A nanobody against a clostridial eL8/eL30/eS12/Gadd45 domain protein

The target is a ribosomal protein eL8/eL30/eS12/Gadd45 domain-containing protein from Clostridia.

Target sequence: MKNKFLAMLGFAQKSGNVINGDELVEKALYRGKISLVIISEDASKAIIKKYSFKCNELGIRCIISFDREILSGAIGKNNRTLYGIKNKKFSRELIKIYDSNGDS

Starting nanobody, numbered sequentially along the chain: QVKLQESGGGLVQPGESLTLSCAVSVRIQNDWIMGWYRQAPGKQREMVASIIGLGITEYLDSVKGRFTVSRDNTKNTVKLQMNSLKPEDTAIYYCNAQYNGFLKREEYWGQGTQVTVSS

In silico complex, binder last:
Amino acid sequence: MKNKFLAMLGFAQKSGNVINGDELVEKALYRGKISLVIISEDASKAIIKKYSFKCNELGIRCIISFDREILSGAIGKNNRTLYGIKNKKFSRELIKIYDSNGDS
Amino acid sequence: QVKLQESGGGLVQPGESLTLSCAVSVRIQNDWIMGWYRQAPGKQREMVASIIGLGITEYLDSVKGRFTVSRDNTKNTVKLQMNSLKPEDTAIYYCNAQYNGFLKREEYWGQGTQVTVSS
């Protein structure tokens, strides 16, 4: 699960479909441009709370998983805890990979 | 189909404690907002406590310091520890789960469990 998820996230980044950082993700989220939010487990409580409630209100999936080194490494960045996925197809695939515990 | 089942309600004296438990029929994920709500006769339902992940919590001001919400990852349960109970805590307590699938908000409620604190 982890390796497939990070590979798909890397593909989304290479195709220009990942936004990272609080300011950019917040603006894109309010403009309806984000279909999935990903937050590292080691993000601040304020960031997790803010985006968990915003995403819940907007009907947008919010995945809270992995640490920041793992996630930021997958997109070629450092010290990033918050990610927005702009493309519905990438978002659906990331969610499918993450939720694929149904067979176990 | 997510199902929520509360337990642990009952009749107690002021100052006593109760633990409410909410069994969830599927694995609770980190982005779910699990919560406890209560409704006293003639009043609107109000949020008492919520938890995201294992440690991000919010509380109604009047229960802060007395109530603790927690999540047990091994049992798919959410608990509400209620200490120093007062007559004004008397209500039906409901478990609530809110989460999103793909571009769709989901919300589920339990049937409720009665908590009565004698006056």

None of these binders has been made or assayed; all structures and binding effects are computed predictions.

1. The first round, D31E+I52V+I56V, gives a predicted gain and becomes the parent sequence. In CDR1, Glu31 keeps the aspartate's salt bridge to target Arg61 and its packing on Cys62 and Ile64. The longer side chain also reaches Ile63, and a hydrogen bond forms to the Ile64 backbone. In CDR2, Val52 holds target Ser52 but gives up Phe53, while Val56 still lies against Lys45, Ile48 and Lys49. Binder Asn30 gains a hydrogen bond to target Glu41, and CDR3 releases target Lys88 and Ser91. The glutamate's reach is a plausible cause, though it is not isolated.

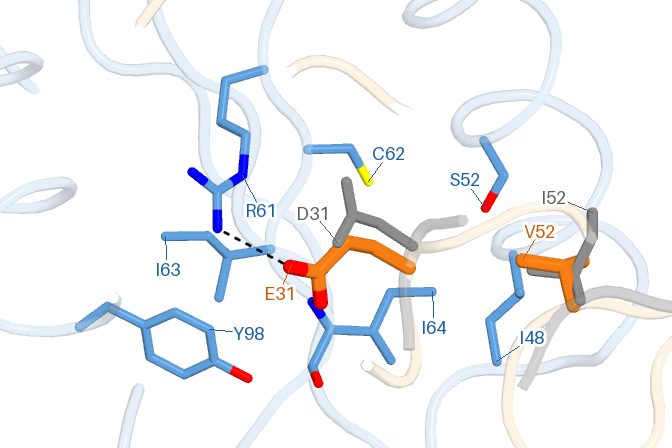
D31E and I52V near target Ser52, Arg61 and Ile64, with old side chains gray, new ones orange and target residues blue. The close-ups each come from a single predicted structure, whose polar contacts are dashed; the text follows the consensus of the predictions, so the two can differ.

2. V56E+R105Y brings a large predicted loss, so the parent stays. No reliable pose emerges. Binder Val56 had packed on target Ile48 and the flanking lysines, and Arg105 in CDR3 had hydrogen-bonded to the backbone of target Asn56. Glutamate may suit the lysines' charges yet sit poorly on that hydrocarbon surface, and tyrosine may fail to replace the arginine's bond.

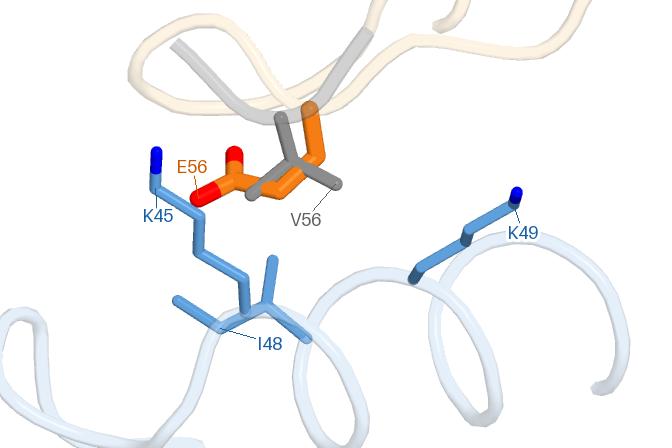
V56E beside target Lys45, Ile48 and Lys49.

3. With E58M+N100D+L103I, the predicted loss is again large, and the variant is dropped without a trustworthy pose. Methionine cannot keep the salt bridge from binder Glu58, in CDR2, to target Lys49. In CDR3, Leu103 had rested on target Arg92, and Asn100 had hydrogen-bonded to the backbone of target Cys55 and Ile60. Aspartate lacks asparagine's donor group, which could matter as much as the missing salt bridge.

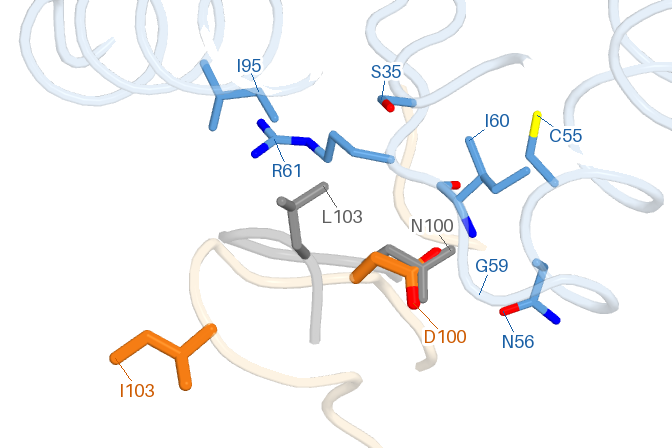
N100D and L103I with target Ser35, Cys55, Ile60 and Ile95.

4. S50G+N100D+F102L also ends in a large predicted loss and is set aside. The model cannot place it with confidence. Binder Ser50 in CDR2 had only grazed target Phe53, but Phe102 in CDR3 had covered target Arg92, Ile95 and Lys96. Leucine offers that helix less surface, which may compound the removal of the Asn100 amide.

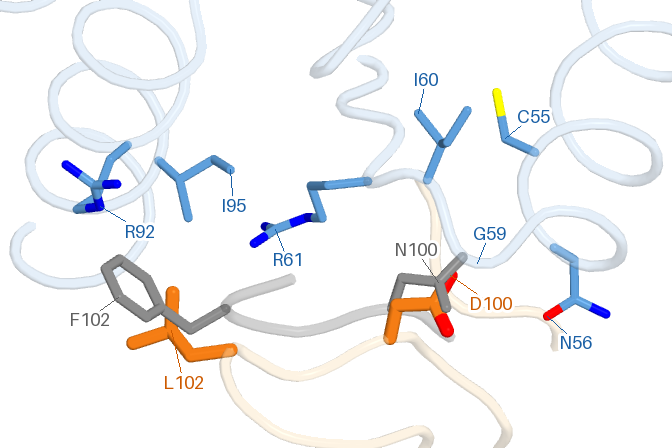
N100D and F102L with target Cys55, Ile60, Arg92 and Ile95.

5. For G53S+N100D+G101A, a large predicted loss leaves the parent unchanged. The pose is uncertain. Binder Gly53 in CDR2 and Gly101 in CDR3 had just brushed target Ile64 and Arg61, respectively, and side chains here could crowd the interface or strain the loops. Suspicion also falls on Asp100, common to this round and the previous two.

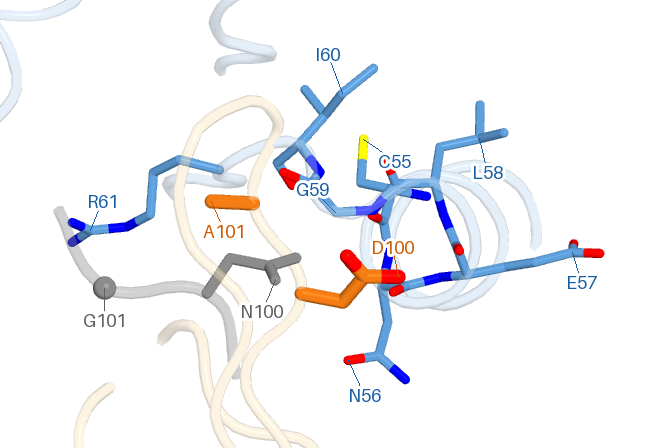
N100D and G101A, laid onto the parent's pose, near target Cys55, Ile60 and Arg61.

6. E58D+N100Y yields a predicted loss and is not kept. Binder Asp58 preserves both the packing and the salt bridge with target Lys49. Tyr100 still packs along target Gly59 to Arg61, but bonds to the Gly59 backbone in place of Cys55, Ile60 and Arg61. Binder Glu31 also loses its bond to target Ile64. The likelier cause is that a bulky ring cannot reproduce the small amide's fit to the backbone.

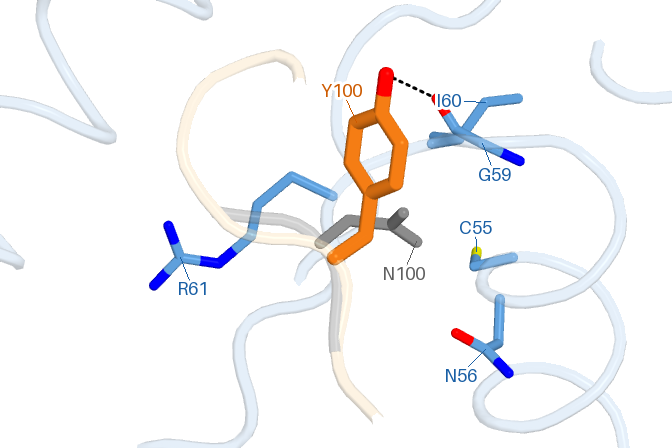
N100Y against target Cys55, Gly59, Ile60 and Arg61.

7. S50H+L54V+Y99E makes essentially no predicted difference, and the parent stands. Binder His50 packs on target Phe53, which serine hardly reached. Val54 in CDR2 and Glu99 in CDR3 give up faint contacts with target Glu41 and Asn56. The binder also loses the Glu31 bond to target Ile64 and the Glu58 salt bridge to Lys49, perhaps offsetting the new ring contact.

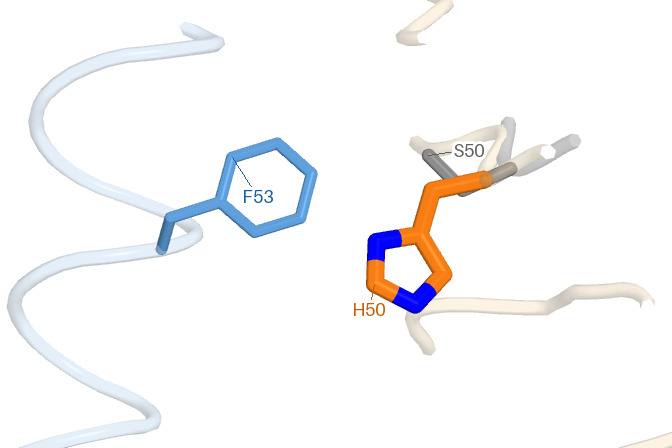
S50H next to target Phe53.

8. G55D+L103G produces a predicted gain and is the new parent sequence. In CDR2, Asp55 forms a salt bridge with target Lys45, which glycine had scarcely met. Gly103 gives up leucine's packing on target Arg92 and only skims Gly59. Binder Gln29 gains a hydrogen bond to target Asp99, while Glu31 loses its bond to Ile64. Charge pairing with the lysine-rich helix may explain the result, though a more flexible CDR3 could contribute.

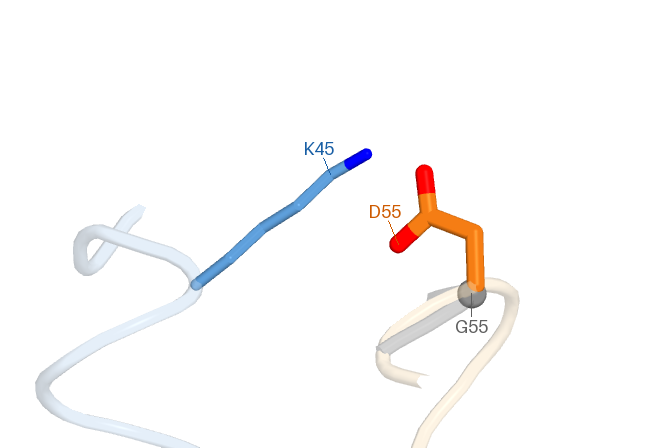
G55D beside target Lys45.

9. A predicted loss follows E31D+G101D, which is discarded. Binder Asp31 keeps the salt bridge to target Arg61 and is no longer close to the like charge of Asp99, but it falls short of Ile63. Asp101 finds no lasting partner. Binder Gln29, Asn30 and Phe102 lose contacts with target Asp99, Ile64 and Lys96, respectively. Together with round 1, this suggests that length matters at position 31 as well as charge.

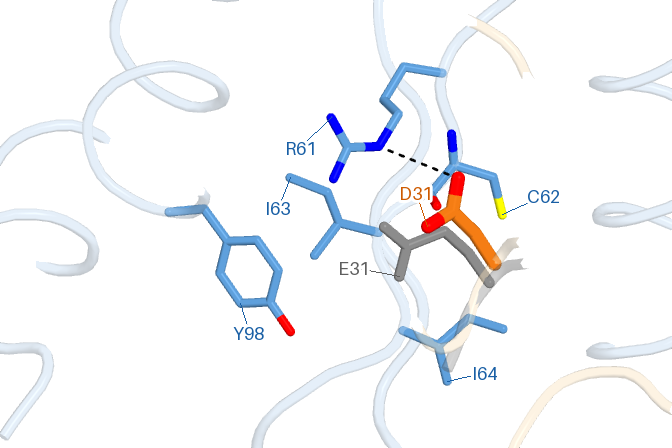
E31D along target Arg61, Cys62, Ile63 and Ile64.

10. I33V+V52D incurs a large predicted loss, and the parent is retained. No dependable pose is found. Binder Ile33 in CDR1 had packed on target Phe53 and Asn56, and Val52 on target Ser52. Shortening the first may leave a gap, while aspartate at the second probably pays to shed water without finding a countercharge.

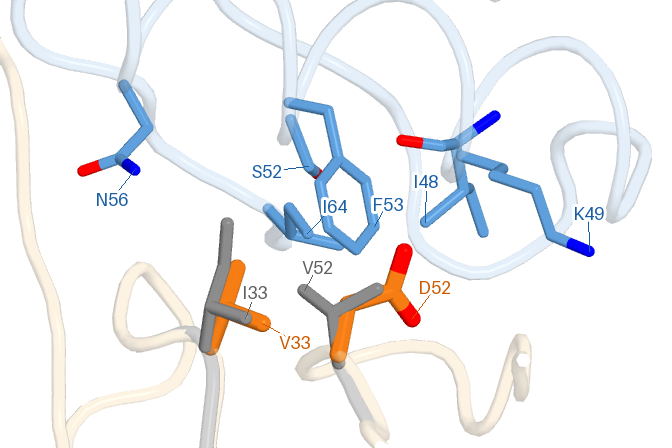
V52D and I33V, laid onto the parent's pose, near target Ser52, Phe53 and Asn56.

11. M34L+L54R+Q98K delivers a predicted gain and takes over as the parent sequence. Binder positions 34 in CDR1 and 54 in CDR2 make no persistent target contact before or after. In CDR3, Lys98 packs on target Asn56, where glutamine had made a hydrogen bond. Binder Glu31 and Arg105 regain their bonds to the backbone of target Ile64 and Asn56, while Asn30 loses target Glu41 and Phe102 loses Lys96. The swapped residues' own contacts do not explain the gain; better seating of the loops might.

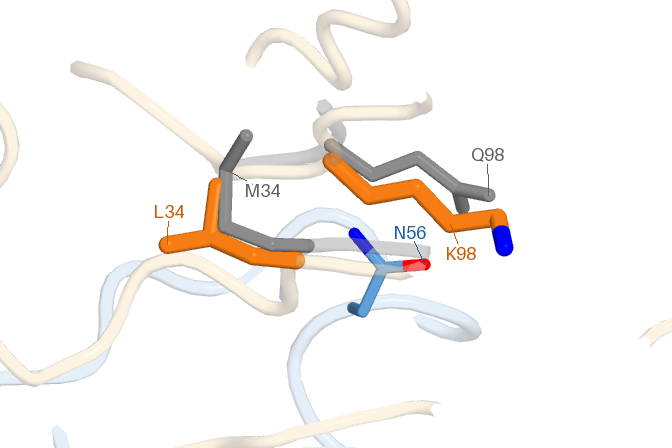
Q98K, made together with M34L, with target Asn56.

12. S50P+N100D+R105Y registers a large predicted loss and goes no further. Its placement is unresolved. Proline at binder position 50, on the edge of target Phe53, may distort the strand leading into CDR2. The other swaps remove side chains that can donate hydrogen bonds to the target backbone at Cys55, Ile60 and Asn56. Every Asp100 variant so far has lost its pose, though always in company with other swaps.

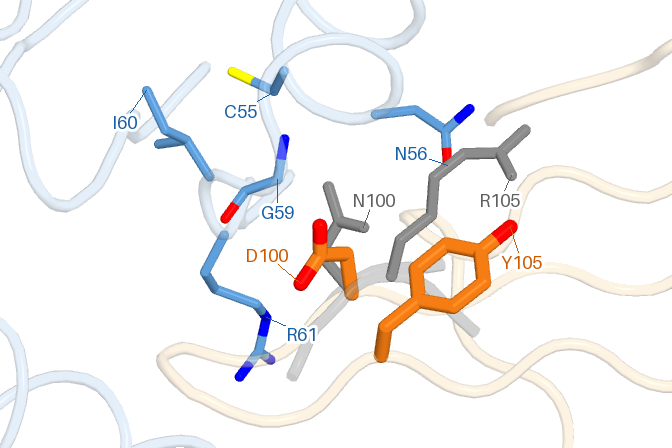
N100D and R105Y near target Cys55, Asn56 and Ile60.

13. The result of I33T+Y99Q+G101D is a large predicted loss, so the parent holds. Binder Thr33 loses isoleucine's packing on target Phe53 and Asn56, and Gln99 makes no stable contact. Asp101 now forms a salt bridge with target Arg61, and binder Gln29 and Asn30 pick up target Tyr98 and Glu41. However, binder Lys98 leaves target Asn56, and Asn100 trades its Cys55 and Ile60 bonds for one to Asn56. New contacts apparently cannot repay a disturbed center.

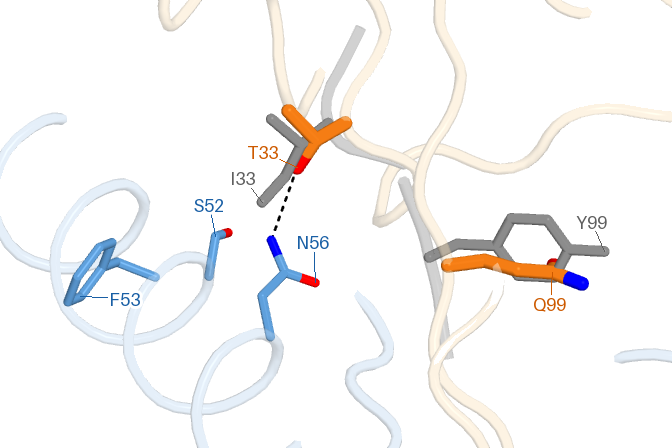
I33T and Y99Q near target Ser52, Phe53 and Asn56.

14. E31D+V56P+E58R is rejected with a large predicted loss. No convincing complex is modelled. Binder Arg58 would face target Lys49 with a like charge where glutamate had formed a salt bridge. Pro56 may bend CDR2 away from target Ile48, and Asp31 shortens the reach along the target's Cys62 to Ile64 strand. Any of these could contribute.

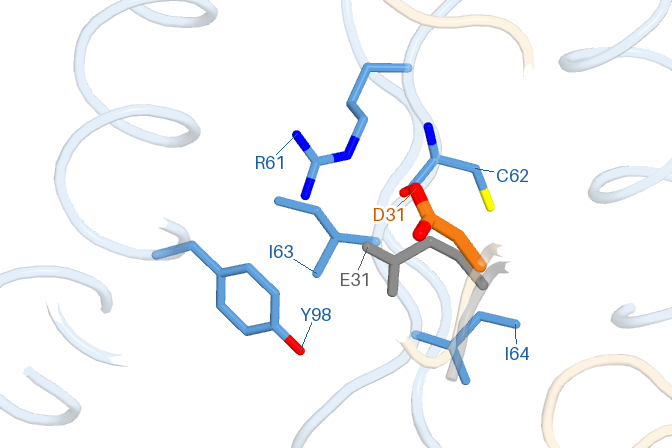
E31D, laid onto the parent's pose, beside target Arg61, Ile63 and Ile64.

15. I33V+G101H+R105Q leads to a large predicted loss and is not carried forward. Binder Val33 loses target Asn56 and only just meets Phe53. His101 makes glancing contacts with target Arg61, Ile95 and Asp99, while Gln105 preserves the bond to the Asn56 backbone. Binder Asn100 gains a bond to target Asn56 but loses Ile60, and Glu31 loses its Ile64 bond. As in round 13, a smaller residue 33 and a larger residue 101 accompany a shift at Asn100, so their effects cannot be separated.

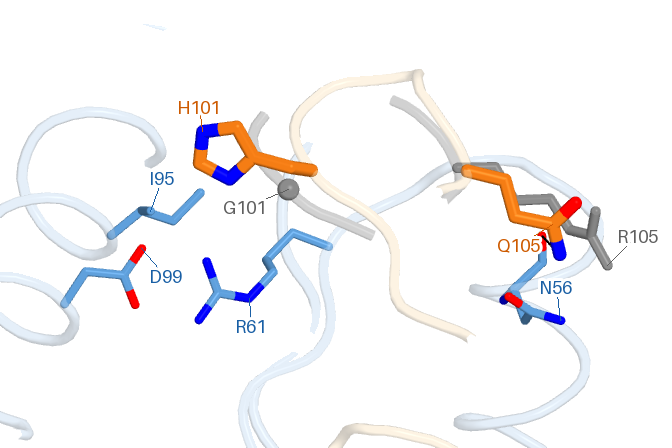
R105Q and G101H with target Asn56, Arg61, Ile95 and Asp99.

16. V52S+F102H shows a large predicted loss, leaving the parent in place. The pose is too uncertain to read. Binder Val52 had packed on target Ser52, and Phe102 on target Arg92 and Ile95. Both replacements are smaller and more polar, and probably cover these helical surfaces less well.

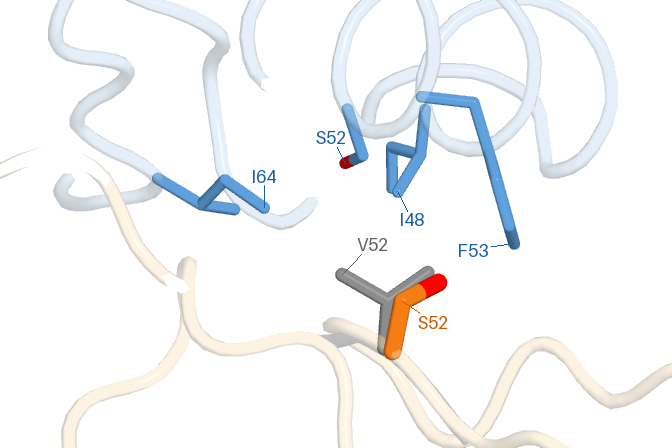
V52S among target Ile48, Ser52, Phe53 and Ile64.

17. V52T+Y99T+R105G comes out as a large predicted loss and is also dropped. It has no well-defined pose. Threonine keeps the shape of binder Val52 but brings a hydroxyl to its contact with target Ser52. Tyr99 had only brushed target Asn56, whereas Gly105 removes the arginine side chain from beside that residue. Every polar replacement at position 52 has fared badly, suggesting a nonpolar site, though none is tested alone.

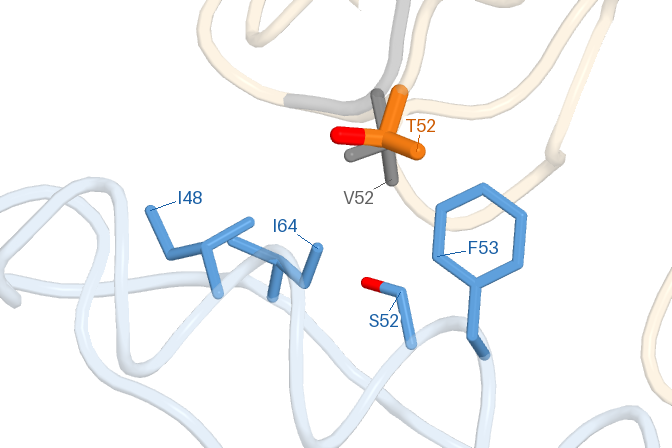
V52T surrounded by target Ile48, Ser52, Phe53 and Ile64.

The best design is the parent sequence from round 11, carrying D31E+M34L+I52V+L54R+G55D+I56V+Q98K+L103G. It shows a large predicted gain over the start, and its interface is modelled with confidence.

Final sequence: QVKLQESGGGLVQPGESLTLSCAVSVRIQNEWILGWYRQAPGKQREMVASIVGRDVTEYLDSVKGRFTVSRDNTKNTVKLQMNSLKPEDTAIYYCNAKYNGFGKREEYWGQGTQVTVSS

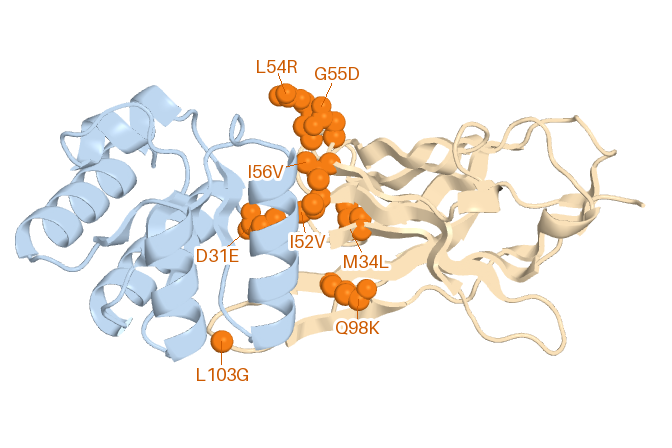
The whole final complex, with the target pale blue, the binder pale orange and side chains that differ from the start as orange spheres.

Along the target's strand, the predictions favor glutamate at binder position 31, long enough to pair with Arg61, pack on Cys62 to Ile64 and bond to the backbone. Beside it, binder Asn30 bonds to target Ile64, Gln29 to Asp99, and Arg27 to the backbone of Gly102 and Asp103.

On the target helix from Lys45 to Asn56, they favor aliphatic side chains at binder positions 33, 52 and 56, with isoleucine at 33, and an acid at 58 for Lys49. Binder Asp55 arrives with a predicted gain, but its salt bridge to target Lys45 is not a steady feature of the final model. In CDR3, the favored set is Asn100 for the target's Cys55 and Ile60 backbone, Lys98 and a hydrogen-bond donor at 105 for Asn56, and Phe102 for Arg92 and Ile95.

The predictions disfavor variants that replace binder Asn100, shrink Ile33, enlarge Gly101, make position 52 polar, or remove the negative charge at 58. Because the swaps come in groups, these preferences remain inferences, best supported where the same pattern recurs with different partners.